# Mutating an antibody against Darcynin 1

The target is Darcynin 1, a protein from Bacteroidota. Its site spans helices, strands and loops, mixing hydrophobic and charged side chains. The binder is an antibody Fv, with heavy (HC) and light (LC) chains each numbered sequentially. Residues without a chain prefix belong to the target.

Target: MNYTIILLVKATPQWLTLPRPERDLFVQTEVRAVLDKFADQCSIRLFDCDFTHAHVSDFMIIETTNLEQYSYLIGYLRESKTLAVPYFEIKDIIVGVPNNFRGPMNIDDIRQAG

Starting design and first lead: VH: QVQLVQSGAEVKKPGSSVKVSCKASGGSISDGRISWVRQAPGQGLEWMGWIKPFPGGTNYAQKFQGRVIITADESSNTAYMELNSLKSEDTAVYYCAKLTVIDWEWGGQTLHRYFDIWGQGTMVTVSS VL: DIVLTQTPLSLPVSLGDQASISCRSSQSLVLFFGNNYLHWYLQKPGQSPKLLIYKASNRQSGVPDRFSGSGSGTDFTLKISRVEAEDLGVYFCSQIGFPPSRTFGAGTKLELK

Predicted starting complex, target first:
Amino acid sequence: MNYTIILLVKATPQWLTLPRPERDLFVQTEVRAVLDKFADQCSIRLFDCDFTHAHVSDFMIIETTNLEQYSYLIGYLRESKTLAVPYFEIKDIIVGVPNNFRGPMNIDDIRQAG
Amino acid sequence: QVQLVQSGAEVKKPGSSVKVSCKASGGSISDGRISWVRQAPGQGLEWMGWIKPFPGGTNYAQKFQGRVIITADESSNTAYMELNSLKSEDTAVYYCAKLTVIDWEWGGQTLHRYFDIWGQGTMVTVSS
Amino acid sequence: DIVLTQTPLSLPVSLGDQASISCRSSQSLVLFFGNNYLHWYLQKPGQSPKLLIYKASNRQSGVPDRFSGSGSGTDFTLKISRVEAEDLGVYFCSQIGFPPSRTFGAGTKLELK
């Protein structure tokens, strides 16, 4: 089963007061190091939404078939500067499964029942 | 960048075992997984299995289940592949490799890439 | 297990020709975010394999743009627009599944006529 996890976060003043070159370096080294450990079992996309959302600055969409690997990923993030300083605070975590986990609707089955 | 250096060639008798080492440098063996792939002379590539040293776990190809043991030692930054009950058909070059898709992106920009790092290969010859 | 079937097994060419190599999977290779987890490797004589294309169509760093990958689901193609001498060797397709495992196609030998 393919799980989708949405991790909603808000950048903190500690992050926002860093000079831009330091923020860029942090992403390409520290954030990358954590994400790369799980890239083989967790596919990850990061989004900037600060310009459209008052309480969330960024979110991460994670797809995985292994929630245990996600649990290790989030544990690593919580212990890293990203969430421990914190540079970002977790606002919410949403876990979903595909709508078709109940099986696709079969129109022929509906017609026969009618 | 990470480099993988393997132990030297070995000649073995049928029924014995071989243990090939794979030492990482320029990075940690614990980052991602180490795969083992073999290639018999004149033949294609055959995946044997992998180890993910952290948080742990192994996966073996069905063909090698029960004969192969893949381990890792974080303190020496080295992975190992042991193949038991050797037969002449096991004569091959054995590769360790980091074959990981780095699959993440930020701000609509793709930062992902495929990790493709192979050891130099270890020739194992099984003959009576 | 997923089976990858490559065609042709041998592809004789002249330098400058276009070459096309097919890989067919026994199962769909679509996985996370709709990506196709099918990869292409080149192995030159006496060398370890080298990645050319990952996730069906993405060129690895340092791979010339004469190499292109395409396809989705179960059918994939590697094309070389103008074959050069350094392109000769054996091409393999490979997949990643879950739990992460790998299967290789039997290979396609690109060789001079």

All structures are predicted, and the binding outcomes are computed from them rather than measured.

## Trial 1

What happens with glutamine in place of LC Phe33 and lysine in place of LC Tyr37?

Computed binding drops sharply. LC Phe33 originally rests against Ser43, Arg45, Ile61 and Glu63, while LC Tyr37 grazes Ser43. The mutant cannot be placed reliably, so lost strand packing is only a plausible cause.

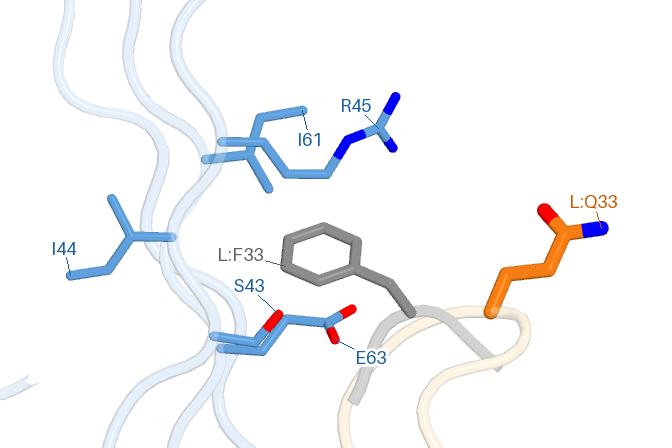
Glutamine (orange) replaces LC Phe33 (gray) beside target residues including Arg45 and Glu63 (blue). These views use one predicted model apiece and draw its polar contacts as dashes; the text counts only contacts that most of the models share.

## Trial 2

How do tryptophan in place of HC Val101 and glutamate in place of LC Phe33 fare?

They come out far behind in the prediction, with no dependable bound arrangement. Glutamate might repel Glu63, and tryptophan might crowd Ala39 and Asp40, which valine only skims.

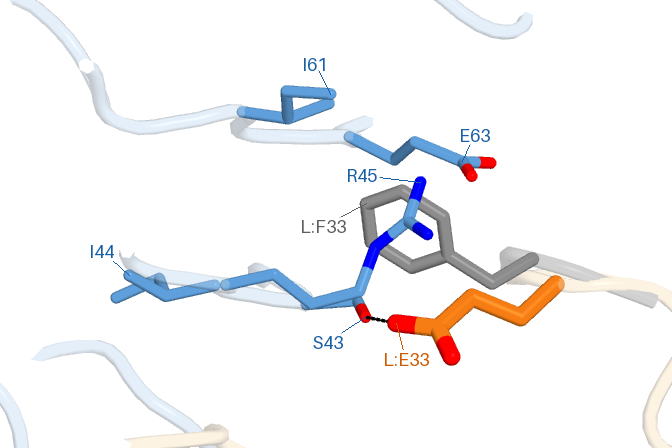
Glutamate replaces LC Phe33 near Arg45 and Glu63.

## Trial 3

What about valine in place of HC Trp106 and histidine in place of LC Phe32?

Computed binding holds about level, and the starting design stays. Valine keeps Leu46 but loses Val27. Histidine gives up Asn2 and Thr65, yet it and LC Tyr37 gain hydrogen bonds to Ser43, perhaps offsetting the lost packing.

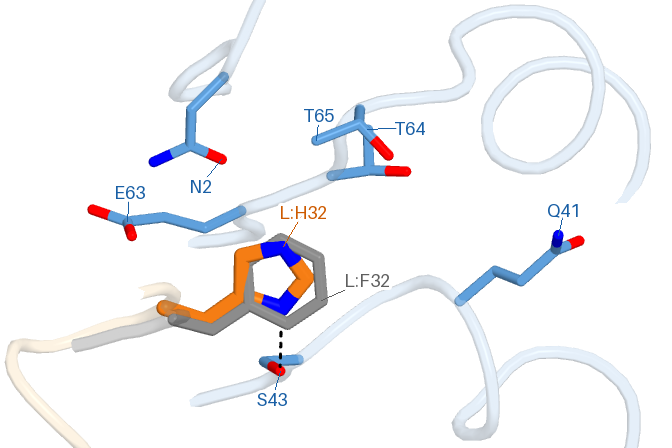
Histidine replaces LC Phe32 near Ser43, Glu63 and Thr64.

## Trial 4

What follows from leucine in place of HC Pro53 and glutamate in place of HC Phe115?

The pair outperforms the start in silico and becomes the current lead. Neither position consistently touches the target, before or after. Elsewhere, HC Lys52 loses its hydrogen bond to Gln69 and HC Thr100 leaves Asp40, so the contacts do not explain the gain.

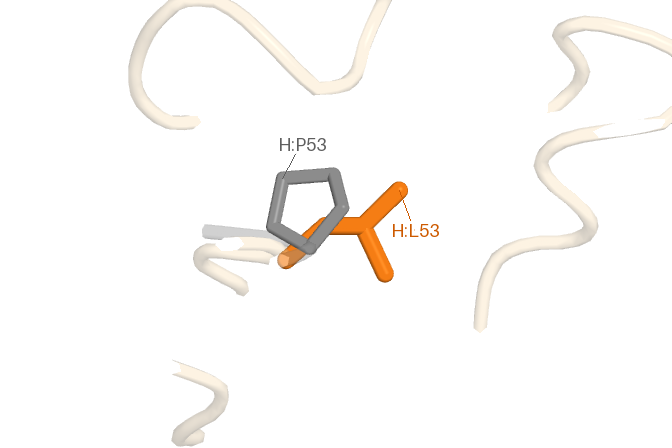
Leucine replaces HC Pro53, with no target residue close enough to show.

## Trial 5

How does the current lead respond to aspartate in place of both HC Gly57 and LC Pro99?

Computed binding goes up, and both mutations are kept. LC Asp99 hydrogen-bonds to Gln41, which proline's side chain cannot do, while HC position 57 remains without lasting contact. The new bond may help, though its effect is not isolated.

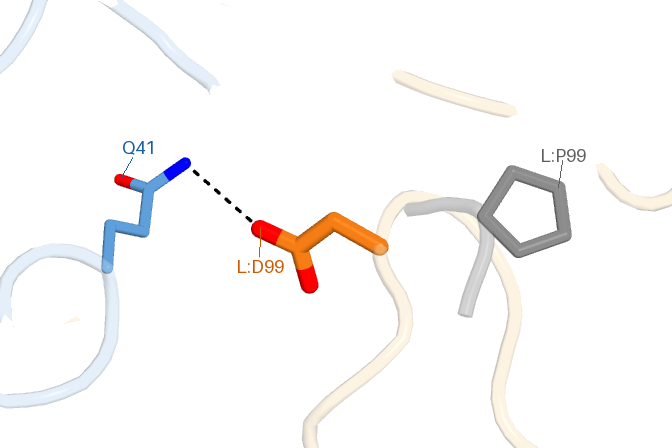
Aspartate replaces LC Pro99 beside Gln41.

## Trial 6

What do tyrosine in place of LC Phe33 and glutamate in place of LC Asp99 do?

They are predicted to destabilize the complex greatly. Tyrosine retains Arg45 and Glu63 but loses Ser43, Ile44 and Ile61, and the longer glutamate drops the Gln41 bond. Even conservative mutations can apparently spoil a close fit.

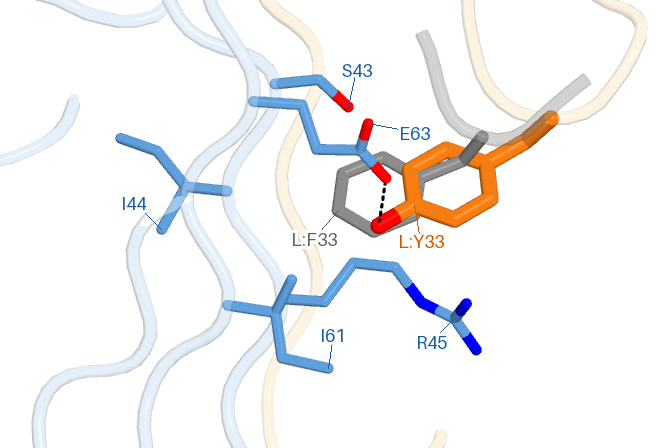
Tyrosine replaces LC Phe33 near Arg45, Ile61 and Glu63.

## Trial 7

Where do leucine in place of HC His112 and lysine in place of HC Arg113 leave the design?

It comes out ahead in the prediction and becomes the current lead. Both old residues brush Arg32, whereas neither replacement steadily meets the target. Less repulsion between the arginines is one possible reason; new packing of HC Lys52 against Asp40 and HC Pro55 against Phe38 is another.

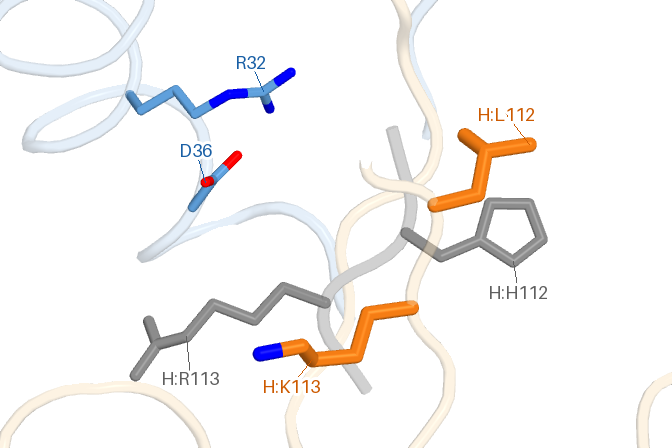
Leucine and lysine replace HC His112 and HC Arg113 near Arg32 and Asp36.

## Trial 8

What results from isoleucine in place of HC Trp106 and methionine in place of LC Phe33?

The variant underperforms badly in silico. Isoleucine cannot reproduce tryptophan's hydrogen bond to Asp24 and scarcely reaches Val27. Methionine preserves the backbone hydrogen bond to Glu63 but packs only against Arg45, suggesting that hydrophobicity alone is insufficient.

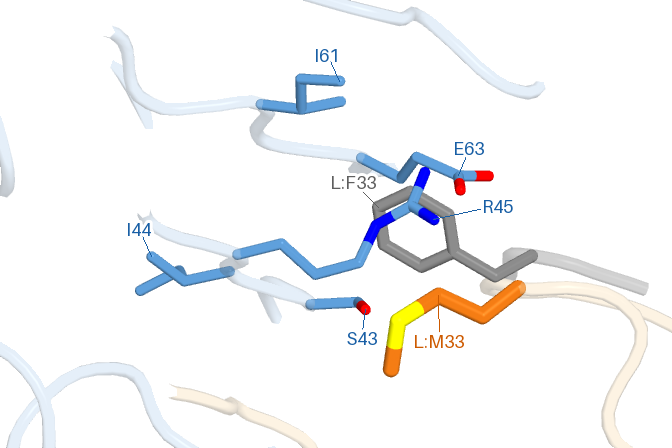
Methionine replaces LC Phe33 near Arg45 and Glu63.

## Trial 9

How about threonine in place of HC Asp103 and leucine in place of LC Phe33?

Computed binding falls steeply. Threonine loses aspartate's hydrogen bond to Ser43, and leucine retains only Arg45 among the ring's partners. Either mutation could loosen the hold on the strands.

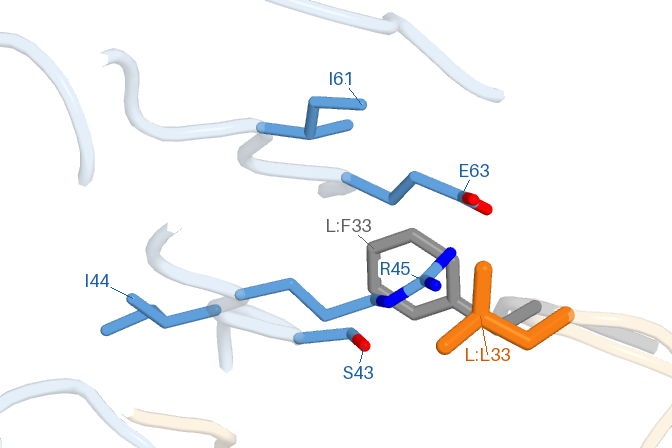
Leucine replaces LC Phe33 near Ser43 and Arg45.

## Trial 10

What changes with isoleucine in place of HC Pro55 and glutamine in place of HC Trp106?

The prediction puts this pair far behind. Isoleucine keeps Tyr72 but loses Phe38, while glutamine trades Asp24 and Val27 for Leu46. New salt bridges from HC Asp103 and HC Glu105 to Arg45 apparently cannot compensate.

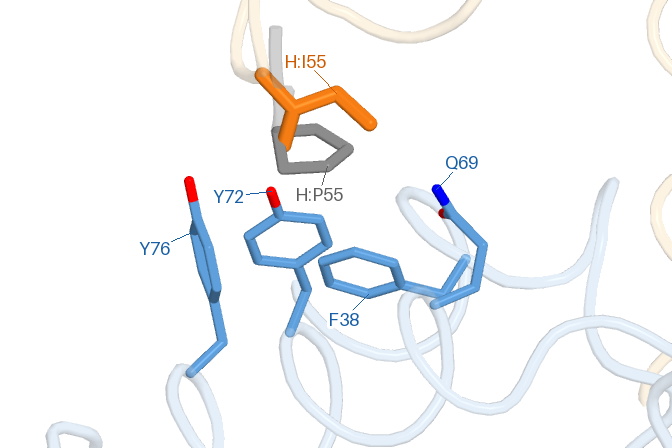
Isoleucine replaces HC Pro55 near Phe38 and Tyr72.

## Trial 11

How do threonine in place of HC Lys52 and glycine in place of HC Ile102 perform?

A large destabilization is predicted. Lysine forms a salt bridge with Asp40 and hydrogen-bonds to Gln41 and the Lys37 backbone; the short, neutral threonine does none of this. Glycine also removes isoleucine's packing against Asp36, so both may contribute.

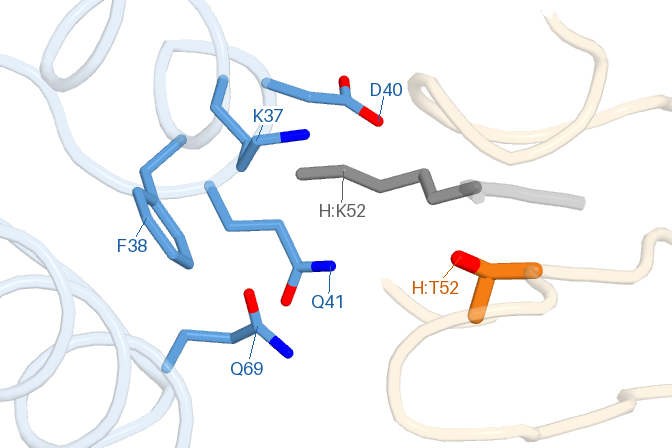
Threonine replaces HC Lys52 near Lys37, Asp40 and Gln41.

## Trial 12

What comes of asparagine in place of HC Asp57 and phenylalanine in place of HC Leu111?

Computed binding goes down. HC position 57 stays peripheral, while phenylalanine settles against Val27, Gln28 and Arg32, where leucine merely grazes Arg32. Losses elsewhere, including the bond from HC Asp103 to Ser43, may outweigh that added packing.

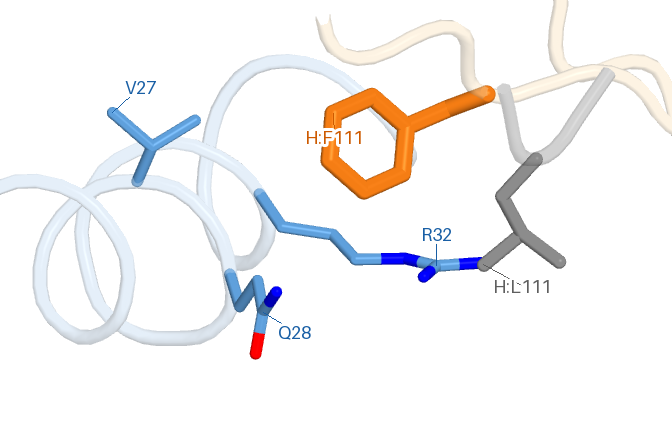
Phenylalanine replaces HC Leu111 beside Val27, Gln28 and Arg32.

## Trial 13

What is the effect of proline in place of HC Ile102 and isoleucine in place of LC Phe33?

The design underperforms severely in silico, and its placement is too uncertain to read contacts from. Proline might distort the loop beside Asp36, and branched isoleucine might fit the strands less well than a flat ring.

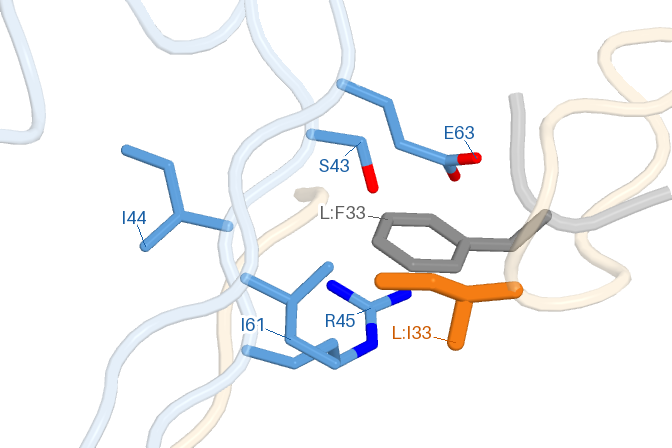
Isoleucine replaces LC Phe33 near Arg45 and Ile61.

## Trial 14

How does the complex take threonine in place of LC Phe32 and valine in place of LC Asp99?

It is predicted to be much less stable. Threonine hydrogen-bonds to Glu63 but gives up the ring's broad packing, including Asn2, Ser43 and Thr64. Nonpolar valine cannot maintain the bond to Gln41. Either loss could matter.

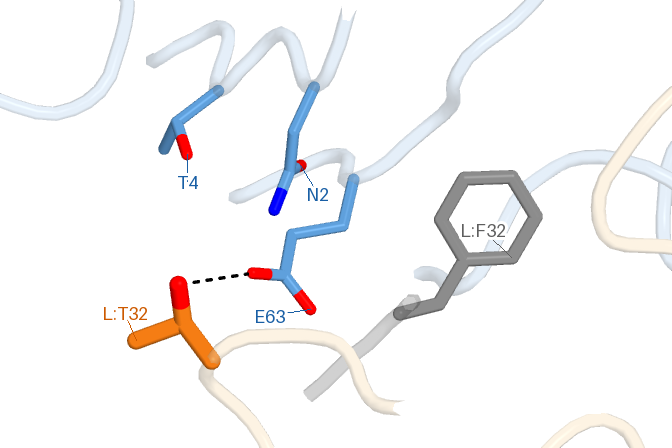
Threonine replaces LC Phe32 near Asn2, Thr4 and Glu63, with the old binder overlaid on the new pose.

## Trial 15

What happens with isoleucine in place of HC Val101 and tyrosine in place of LC Phe33?

This pair comes out far behind in the prediction. Isoleucine preserves valine's contacts with Ala39 and Asp40, whereas tyrosine again loses Ser43, Ile44 and Ile61. The repeat of trial 6's pattern suggests that the added hydroxyl fits poorly.

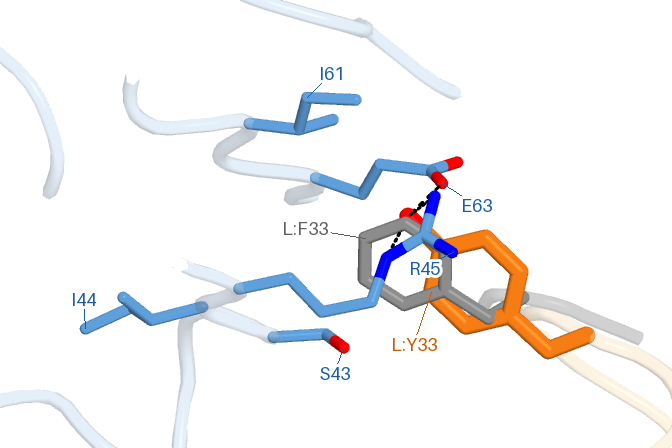
Tyrosine replaces LC Phe33 near Ser43, Ile44 and Ile61.

## Trial 16

How do phenylalanine in place of HC Lys52 and tyrosine in place of HC Trp104 fare?

Computed binding goes down sharply. Phenylalanine forfeits lysine's salt bridge and hydrogen bonds. Tyrosine keeps Leu35, Ile44 and the Asp36 hydrogen bond but loses Val27, Val31, Arg32 and Leu46, probably because its smaller ring covers less surface.

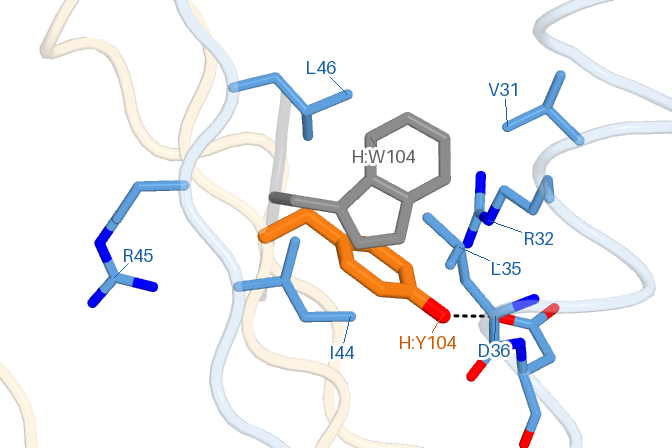
Tyrosine replaces HC Trp104 near Leu35, Asp36 and Ile44.

## What the target wants

The best design is the lead from trial 7, far ahead of the start in the prediction. It carries HC Leu53, HC Asp57, HC Leu112, HC Lys113, HC Glu115 and LC Asp99.

Final design: VH: QVQLVQSGAEVKKPGSSVKVSCKASGGSISDGRISWVRQAPGQGLEWMGWIKLFPGDTNYAQKFQGRVIITADESSNTAYMELNSLKSEDTAVYYCAKLTVIDWEWGGQTLLKYEDIWGQGTMVTVSS VL: DIVLTQTPLSLPVSLGDQASISCRSSQSLVLFFGNNYLHWYLQKPGQSPKLLIYKASNRQSGVPDRFSGSGSGTDFTLKISRVEAEDLGVYFCSQIGFDPSRTFGAGTKLELK

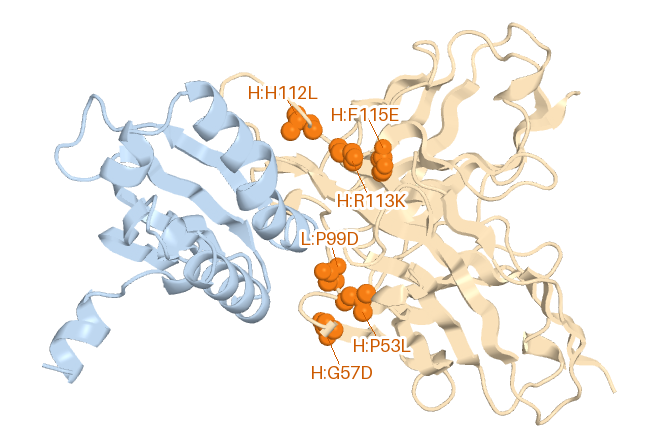
The final complex shows the target in pale blue, the binder in pale orange and the mutated side chains as orange spheres.

Because the mutations come in pairs, preferences at single positions are inferences. The predictions favor aromatic coverage: LC Phe33 on the strands around Ile61, LC Phe32 beside it, and HC Trp104 spanning the hydrophobic surface from Val27 to Leu46. HC Trp106 and HC Pro55 extend the packing onto the helices. Histidine at LC position 32 together with valine at HC position 106 is tolerated.

They also favor well-placed polar partners: a long, positive HC Lys52 at Asp40, which HC Arg33 also engages, and short acidic side chains, HC Asp103 at Ser43 and LC Asp99 at Gln41. Keeping positive charge clear of Arg32 may help.

The predictions argue against shrinking these anchors or removing their charges, and above all against replacing LC Phe33, since every variant that does so falls far behind. The computed gains come instead from positions that begin with little or no target contact.